The surface this binder covers is a long, leucine-rich helix and a neighboring patch of strands and loops bearing tyrosines and basic side chains. It belongs to the peptidase A3A domain of the enzymatic polyprotein from Cestrum yellow leaf curling virus. Every structure and outcome here reflects how a prediction model sees the interface, and none was measured in a lab.

Target: NPNATFITVKINDVFINAYVDTGATICLADPKIKLKWVKMEKPIKISIADKSVQEIWHRAEMVEIWIRNYKFVAATVCQKSSGMDFVIGNNFLRLYQPFIQGLNYIKLRAPLDKDINQPSKMIYIPVTTPSKILQFAILEKLQDILFELHVQENSKTPLELKVSSTLEEVCDENPLDVKNTNTELVKIELINPEKEVNVPNNIP

Starting binder, 74 residues: SKISELEKKDEQINEDSVVYLKMLLKELLKVKKSKSSKKDIKEFLKDLKKRISDHMSKPDREKDKVLEELDALN

Predicted structure:
Amino acid sequence: NPNATFITVKINDVFINAYVDTGATICLADPKIKLKWVKMEKPIKISIADKSVQEIWHRAEMVEIWIRNYKFVAATVCQKSSGMDFVIGNNFLRLYQPFIQGLNYIKLRAPLDKDINQPSKMIYIPVTTPSKILQFAILEKLQDILFELHVQENSKTPLELKVSSTLEEVCDENPLDVKNTNTELVKIELINPEKEVNVPNNIP
Amino acid sequence: SKISELEKKDEQINEDSVVYLKMLLKELLKVKKSKSSKKDIKEFLKDLKKRISDHMSKPDREKDKVLEELDALN
Repeated sequence: NPNATFITVKINDVFINAYVDTGATICLADPKIKLKWVKMEKPIKISIADKSVQEIWHRAEMVEIWIRNYKFVAATVCQKSSGMDFVIGNNFLRLYQPFIQGLNYIKLRAPLDKDINQPSKMIYIPVTTPSKILQFAILEKLQDILFELHVQENSKTPLELKVSSTLEEVCDENPLDVKNTNTELVKIELINPEKEVNVPNNIP
Repeated sequence: SKISELEKKDEQINEDSVVYLKMLLKELLKVKKSKSSKKDIKEFLKDLKKRISDHMSKPDREKDKVLEELDALN
């Protein structure tokens, strides 16, 4: 999908390749992203690509979405999308209008700070490039291996032999040749032991 | 054009980061294959985590300068 617009955002200290979708009424997040989900009294019904109707039952208010060094905030609903961890919808784009879309970038009005007497400016946000996707993929592999080794350090069992064999096979592959897709599964966590357990789990 | 130059500089920062991170991944894989002591591995992992964190912070600062210039041009 060469015309799809993706930008790099950070949510809960995890970098996510977010899809910018002017056709989406509200931001969508995969359940694996740990947000403060609240069950709604009535579901929201949406049509997905196969024209089936899905029901959305969970909503998170005031989701903090960091782009560059700016904090954007928007309501988000919980929906597992094929291949997309986070979707930026029109509720977000209208809050930070005007929305300008170029070939390699978007521009949005910067979030207002607490001092409303200062005029906000437009900020340049680059579209996520293949090198950025690769950067995140390598970081993910590094984090996975560091986690495996950390578990072995704290374990009294011989887990190392079985896991190490698997990691050697995966890590010997060139990540550029096989996994150069332009869309999903890019997830970057900051290296912090307390933050490693904050990876979102599936939320009903 | 100036915009094109800044966009290329931004992408070069990403590319340089990829090269560095690949080097770190290769170093990590060598340690995994070695029979180093648990103490040596712990020290290496602490150092590697710091190098990753420092690296990711540094490219963001350089990128911020480039992006601030782009803010003004469009």

Both of the binder's helices lie against the target helix, where binder Val18, Leu21, Leu25, Leu28, Leu45, Ile52 and Met56 cover a hydrophobic stripe from target Leu134 to Leu149. Binder Leu67, Leu70 and Asp71 meet the patch around target Arg68 and Tyr124. Each mutant is compared with the baseline, meaning the best design so far.

The mutant p.Ile3Glu + p.Leu28Ala + p.Leu45Lys + p.Lys49Arg is predicted to bind worse. In a shifted pose, binder Ala28 keeps target Ile145 but no longer reaches Leu146. Binder Lys45 trades target Leu149 for a hydrogen bond to His150 and salt bridges to Glu153 and Glu194, and binder Arg49 also pairs with that Glu194. The new charge pairs may not repay the lost hydrophobic contact, but no single substitution can be blamed.

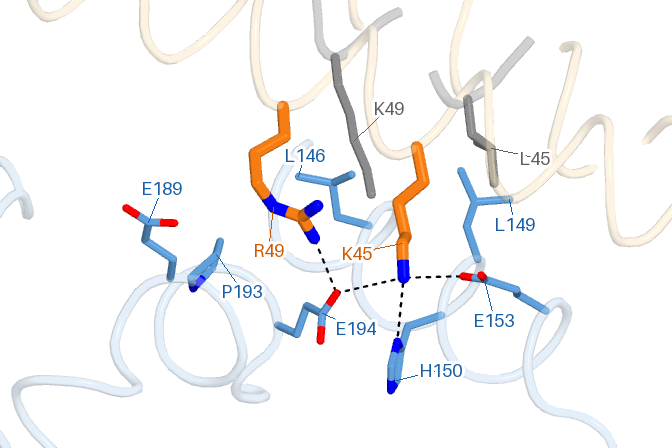
Binder p.Leu45Lys and p.Lys49Arg, old side chains in gray and new in orange, with target residues including Leu146, His150, Glu153 and Glu194 in blue. In every panel, a dashed line is a polar contact in that particular model; the text follows the consensus of the predictions, so the two can differ.

With p.Ile3Glu + p.Glu15Gln + p.Leu45Lys + p.Lys49Arg, predicted binding is probably weaker. Binder Lys45 keeps target Leu146 and Leu149 while bonding to His150 and Glu153, and binder Arg49 keeps target Leu146 but loses Ile191. Binder Glu7 also loses its hydrogen bond to target Tyr124. These mixed changes point to no clear cause.

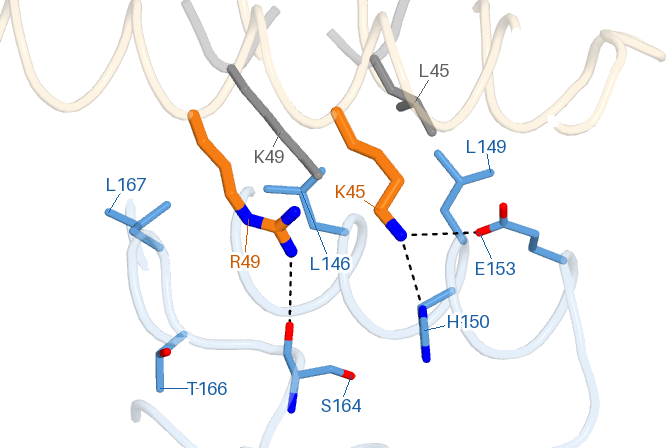
Binder p.Leu45Lys and p.Lys49Arg beside target Leu146, Leu149, His150 and Glu153.

On its own, p.Ile3Glu is predicted to be tolerated. Binder Ile3, early in the first helix, has no steady partner, whereas glutamate lies against target Tyr105 and Tyr124 and hydrogen-bonds to the former. The pose shifts, and the added contacts bring no net benefit.

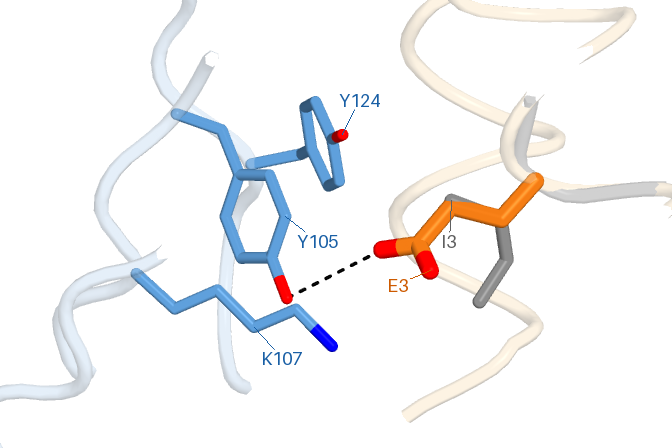
Binder p.Ile3Glu near target Tyr105, Lys107 and Tyr124, with the old binder laid onto the new pose.

The combination p.Glu11Tyr + p.Lys38Gly + p.Ile52Phe + p.Glu68Asp is predicted to be severely damaging. The binder can no longer be placed reliably, so its new contacts cannot be read. In the baseline, binder Glu11 hydrogen-bonds to target Thr129 and Ser131, and binder Ile52 rests on target Leu142. Bulky rings could disrupt either site, and glycine could loosen the second helix, but these effects are not separated.

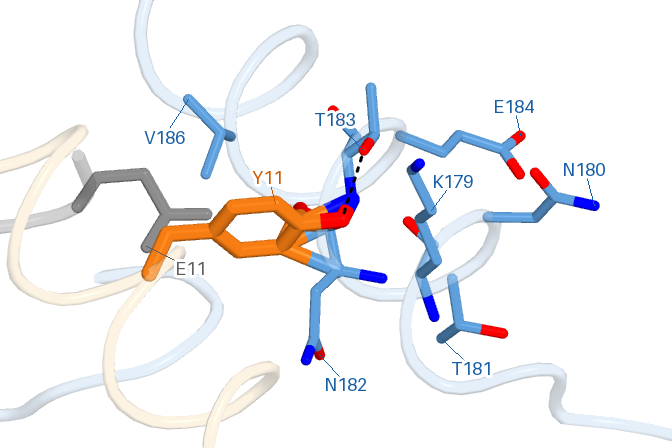
Binder p.Glu11Tyr, drawn with target Lys179 through Glu184 and Val186.

For p.Lys32Ala, predicted binding is far weaker. Binder Lys32 only grazes target Glu168, while alanine meets target Leu149 in a shifted pose. Far along the same helix, binder Glu7 and Glu11 lose their hydrogen bonds to target Tyr124 and Thr129. The local contacts do not explain so large a penalty.

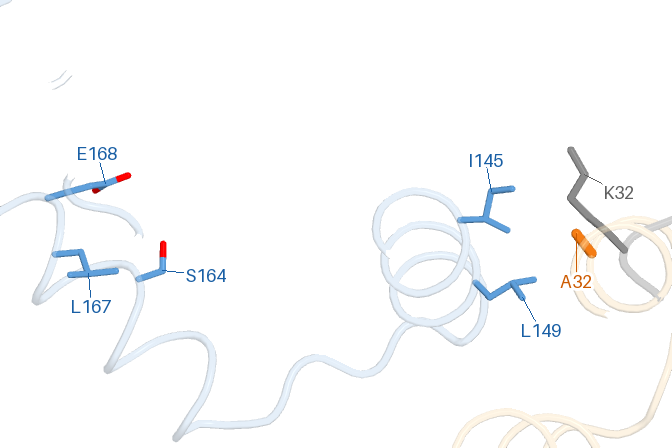
Binder p.Lys32Ala with target Ile145, Leu149 and Glu168.

Taken alone, p.Leu45Lys leaves predicted binding about the same. The pose moves, but lysine still touches target Leu146 and Leu149 and adds a salt bridge to Glu153. Its long carbon chain plausibly stands in for leucine while the charged tip reaches beyond the stripe.

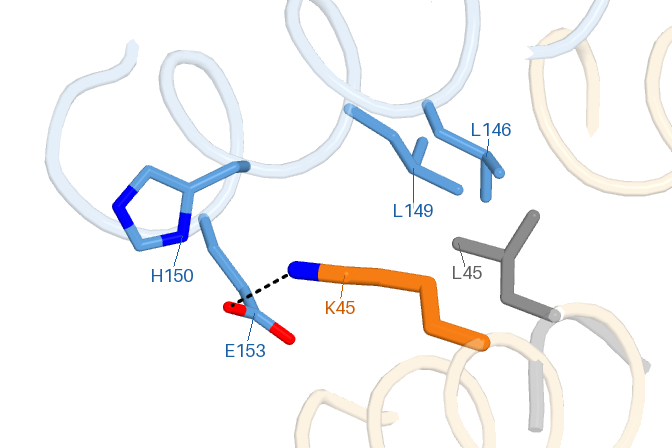
Binder p.Leu45Lys among target Leu146, Leu149, His150 and Glu153.

The mutant p.Ser17Thr + p.Lys22Asp + p.Lys33Glu + p.Asn74Asp is predicted to bind about as well as the baseline. Binder Thr17 touches target Gln135 without serine's hydrogen bond, and the short binder Asp22 nearly loses target Ile138. At the C-terminus, binder Asp74 gains a backbone hydrogen bond to target Lys107. Gains and losses may cancel in the altered pose.

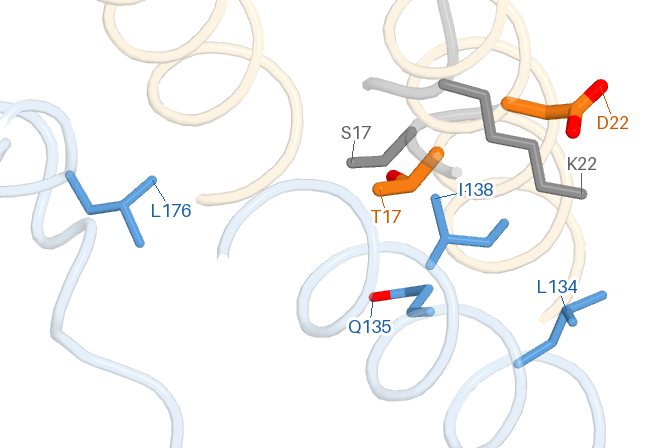
Binder p.Lys22Asp and p.Ser17Thr with target Leu134, Gln135 and Ile138.

By itself, p.Ser17Thr makes little difference to predicted binding. Threonine stays beside target Gln135 and hydrogen-bonds to target Thr181 instead. Meanwhile binder Ile52 and Met56 lose target Leu142 and Leu139, which may offset the gain.

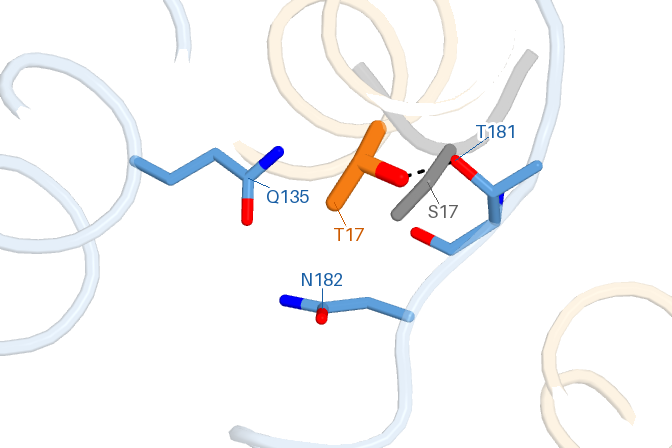
Binder p.Ser17Thr next to target Gln135, Thr181 and Asn182.

The substitution p.Leu45Val is predicted to be tolerated. Valine reaches target Leu146 and Leu149 just as leucine does, suggesting that a smaller hydrophobic side chain is enough here.

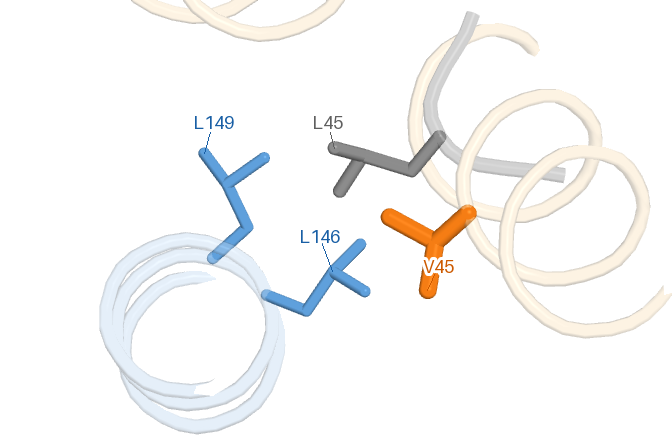
Binder p.Leu45Val against target Leu146 and Leu149.

Predicted binding with p.Leu67Phe is essentially unchanged. Both side chains sit against target Arg68, Tyr124 and Pro126, so the site seems to have room for a ring without rewarding it. The starting design remains the baseline.

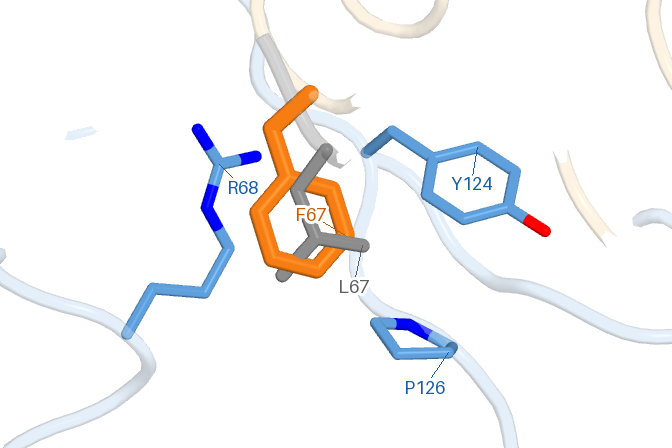
Binder p.Leu67Phe with target Arg68, Tyr124 and Pro126.

The combination p.Ile3Glu + p.Glu15Gln + p.Leu28Ala + p.Lys49Arg is predicted to bind better, and all four substitutions enter the baseline. Binder Glu3 gains target Tyr124, binder Gln15 has no steady partner, and binder Ala28 keeps only target Ile145. Binder Arg49 stays on target Leu146 and exchanges Ile191 for Leu190. Elsewhere, binder Leu6 settles against target Tyr124 and Pro126.

No one substitution can take the credit. The two related combinations that fared less well both carried binder Lys45, one helical turn from Arg49. That lysine is neutral alone, so it may be costly only in company, although each comparison also involves another difference.

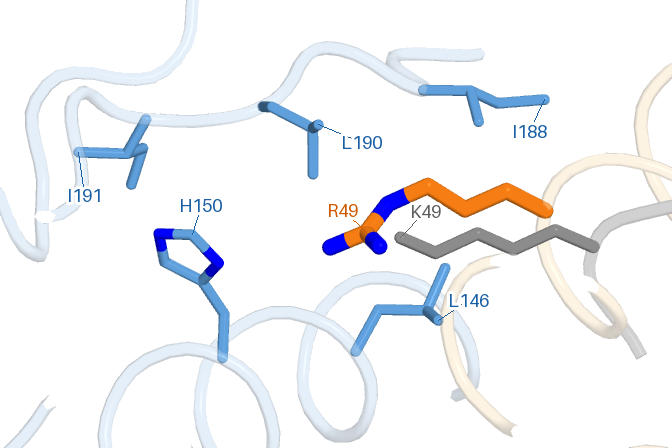
Binder p.Lys49Arg near target Leu146, Leu190 and Ile191.

With p.Asp71Leu, predicted binding is far weaker. Binder Asp71 forms salt bridges with target Arg68 and Lys121 and a hydrogen bond to the backbone of Tyr124. Leucine touches target Lys107 and Met122 through Tyr124 but makes none of those bonds. This basic patch appears to want a carboxylate more than extra hydrophobic surface.

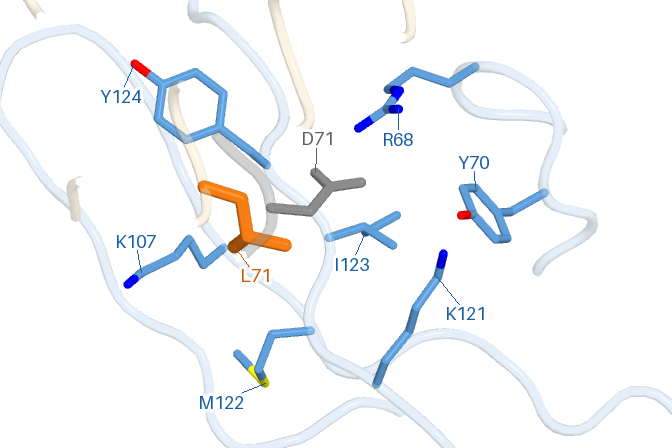
Binder p.Asp71Leu with target Arg68, Lys107 and Lys121 through Tyr124.

At the same position, p.Asp71Tyr is predicted to be damaging. Tyrosine keeps the backbone hydrogen bond to target Lys107 and lies against Met122 and Tyr124, but the salt bridges disappear. The retained bond might be why it costs less than leucine, and both results point to the value of the negative charge.

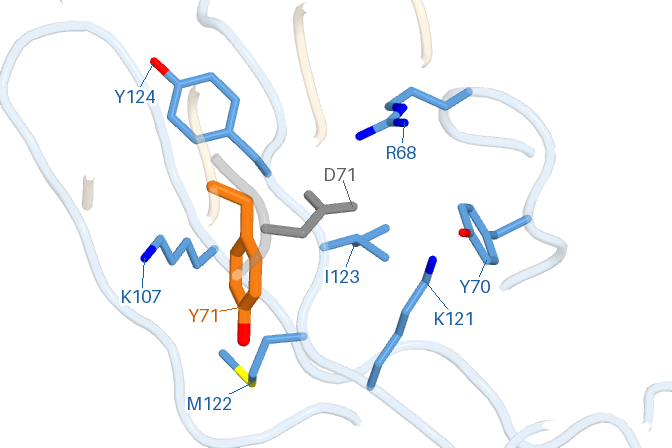
Binder p.Asp71Tyr with target Arg68, Lys107 and Lys121 through Tyr124.

The mutant p.Glu68Lys is predicted to bind worse. Either side chain only brushes target Arg68, so direct contacts say little. Charge acts over a distance, however, and a positive group beside that arginine is plausibly unfavorable.

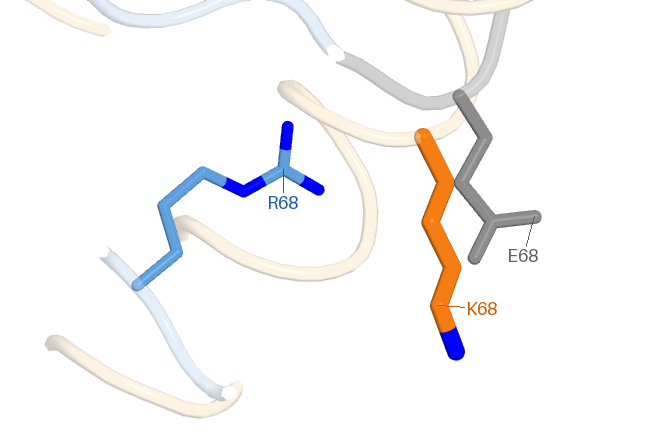
Binder p.Glu68Lys beside target Arg68.

For p.Met56Ser, predicted binding is much weaker, and the model finds no dependable placement for the binder. Binder Met56 reaches from the second helix to target Leu139. Small, polar serine presumably leaves that part of the hydrophobic stripe uncovered.

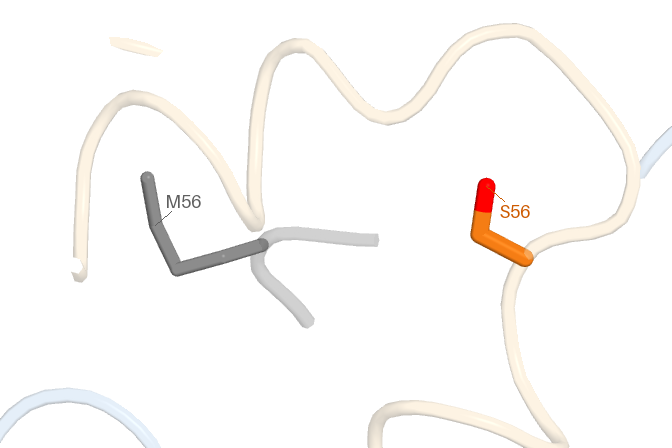
Binder p.Met56Ser, with the old binder laid onto the new pose and no target residue near enough to draw.

The substitution p.Glu7Leu is predicted to be advantageous and joins the baseline. Binder Glu7 has no steady target contact by this stage, whereas leucine meets target Tyr105 and Pro126 in a shifted pose. An aromatic ring and a proline offer nonpolar surfaces, which likely suit leucine better. Hydrogen bonds also form from binder Glu3 to target Tyr124 and from binder Glu11 to target Thr129, although binder Leu6 leaves the patch.

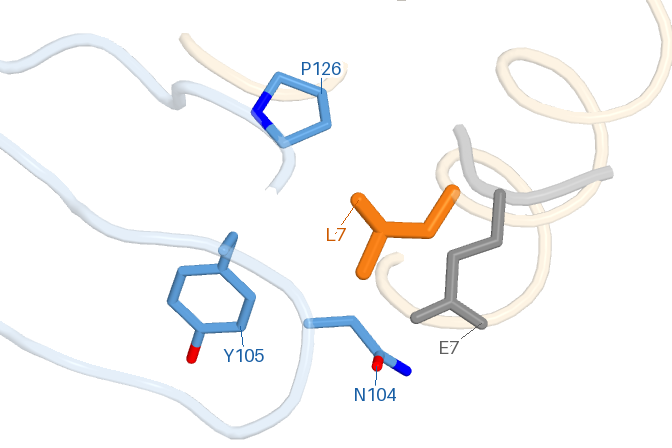
Binder p.Glu7Leu near target Asn104, Tyr105 and Pro126, with the old binder laid onto the new pose.

With p.Pro59Val, predicted binding is stronger, and the valine is carried forward. Proline has no steady target contact and valine only skims target Gln135, so the interface hardly explains the gain. The position lies within the binder's second helix, where replacing proline restores a backbone NH and may steady the fold.

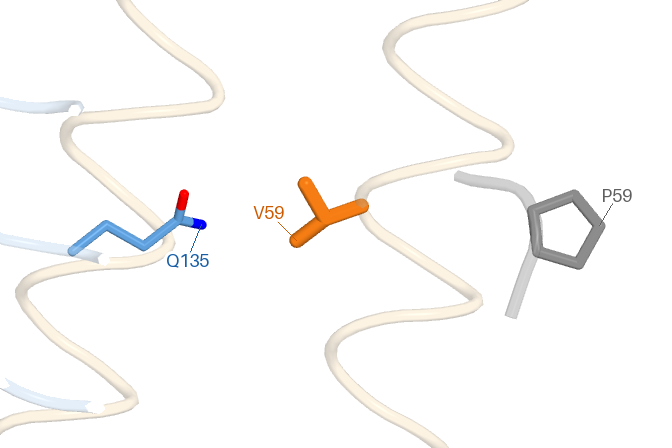
Binder p.Pro59Val with target Gln135.

On this baseline, p.Leu67Phe is predicted to be neutral and is not kept. The ring adds target Tyr124 to leucine's contacts with Arg68 and Pro126, but leucine apparently covers the site well enough.

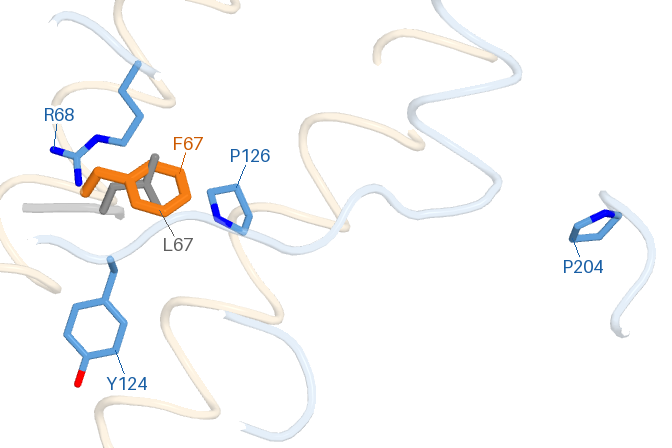
Binder p.Leu67Phe among target Arg68, Tyr124, Pro126 and Pro204.

The mutant p.Glu3Met is predicted to bind about equally well, so glutamate stays. Methionine still lies against target Tyr105 and Tyr124 but loses the hydrogen bonds to both. Those bonds may add little, or nonpolar contact may compensate for them.

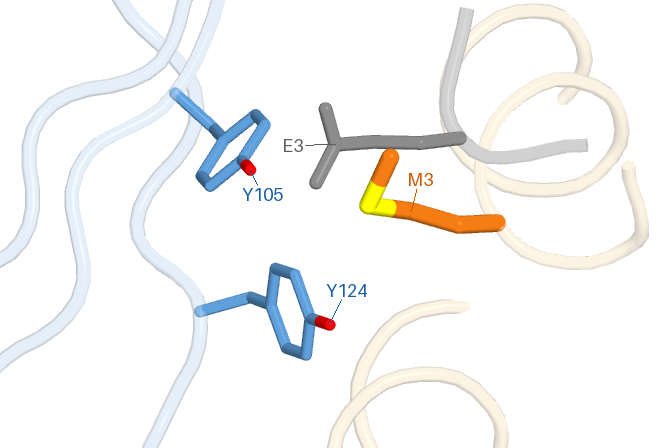
Binder p.Glu3Met against target Tyr105 and Tyr124.

The best design overall carries p.Ile3Glu + p.Glu7Leu + p.Glu15Gln + p.Leu28Ala + p.Lys49Arg + p.Pro59Val. It is predicted to bind far better than the start, with a confidently modelled interface.

Its sequence: SKESELLKKDEQINQDSVVYLKMLLKEALKVKKSKSSKKDIKEFLKDLRKRISDHMSKVDREKDKVLEELDALN

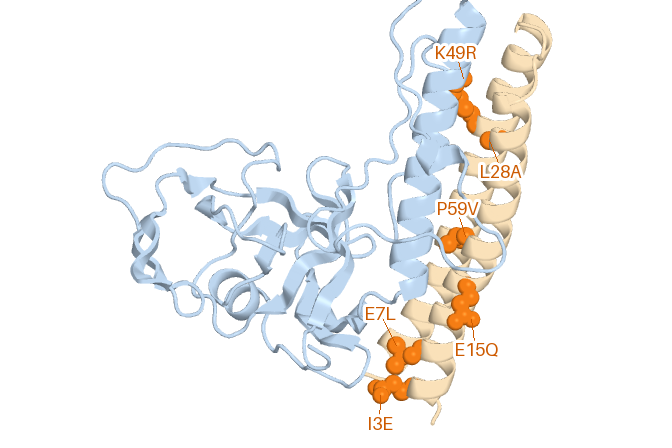
The whole final complex, with the target in pale blue, the binder in pale orange and side chains that differ from the start as orange spheres.

Against this target, the predictions favor continuous hydrophobic cover of the long helix, supplied by binder Val18, Leu21, Leu25, Leu45, Ile52 and Met56. Binder position 56 seems to need a substantial nonpolar side chain, while position 45 accepts valine or lysine as single substitutions. At the neighboring patch, they favor binder Leu7 against target Tyr105 and acidic side chains at binder positions 68 and 71, near target Arg68. Binder position 67 takes leucine or phenylalanine, and position 3 is permissive. Between the two regions, binder Glu11 and Ser17 supply hydrogen bonds.

The predictions argue against removing the charge of binder Asp71, making position 68 positive, shrinking Met56 to serine or leaving proline at position 59. They also favor keeping binder Lys32, which pairs with target Glu148 in the final model, and they suggest caution about combining lysine at binder position 45 with arginine at 49.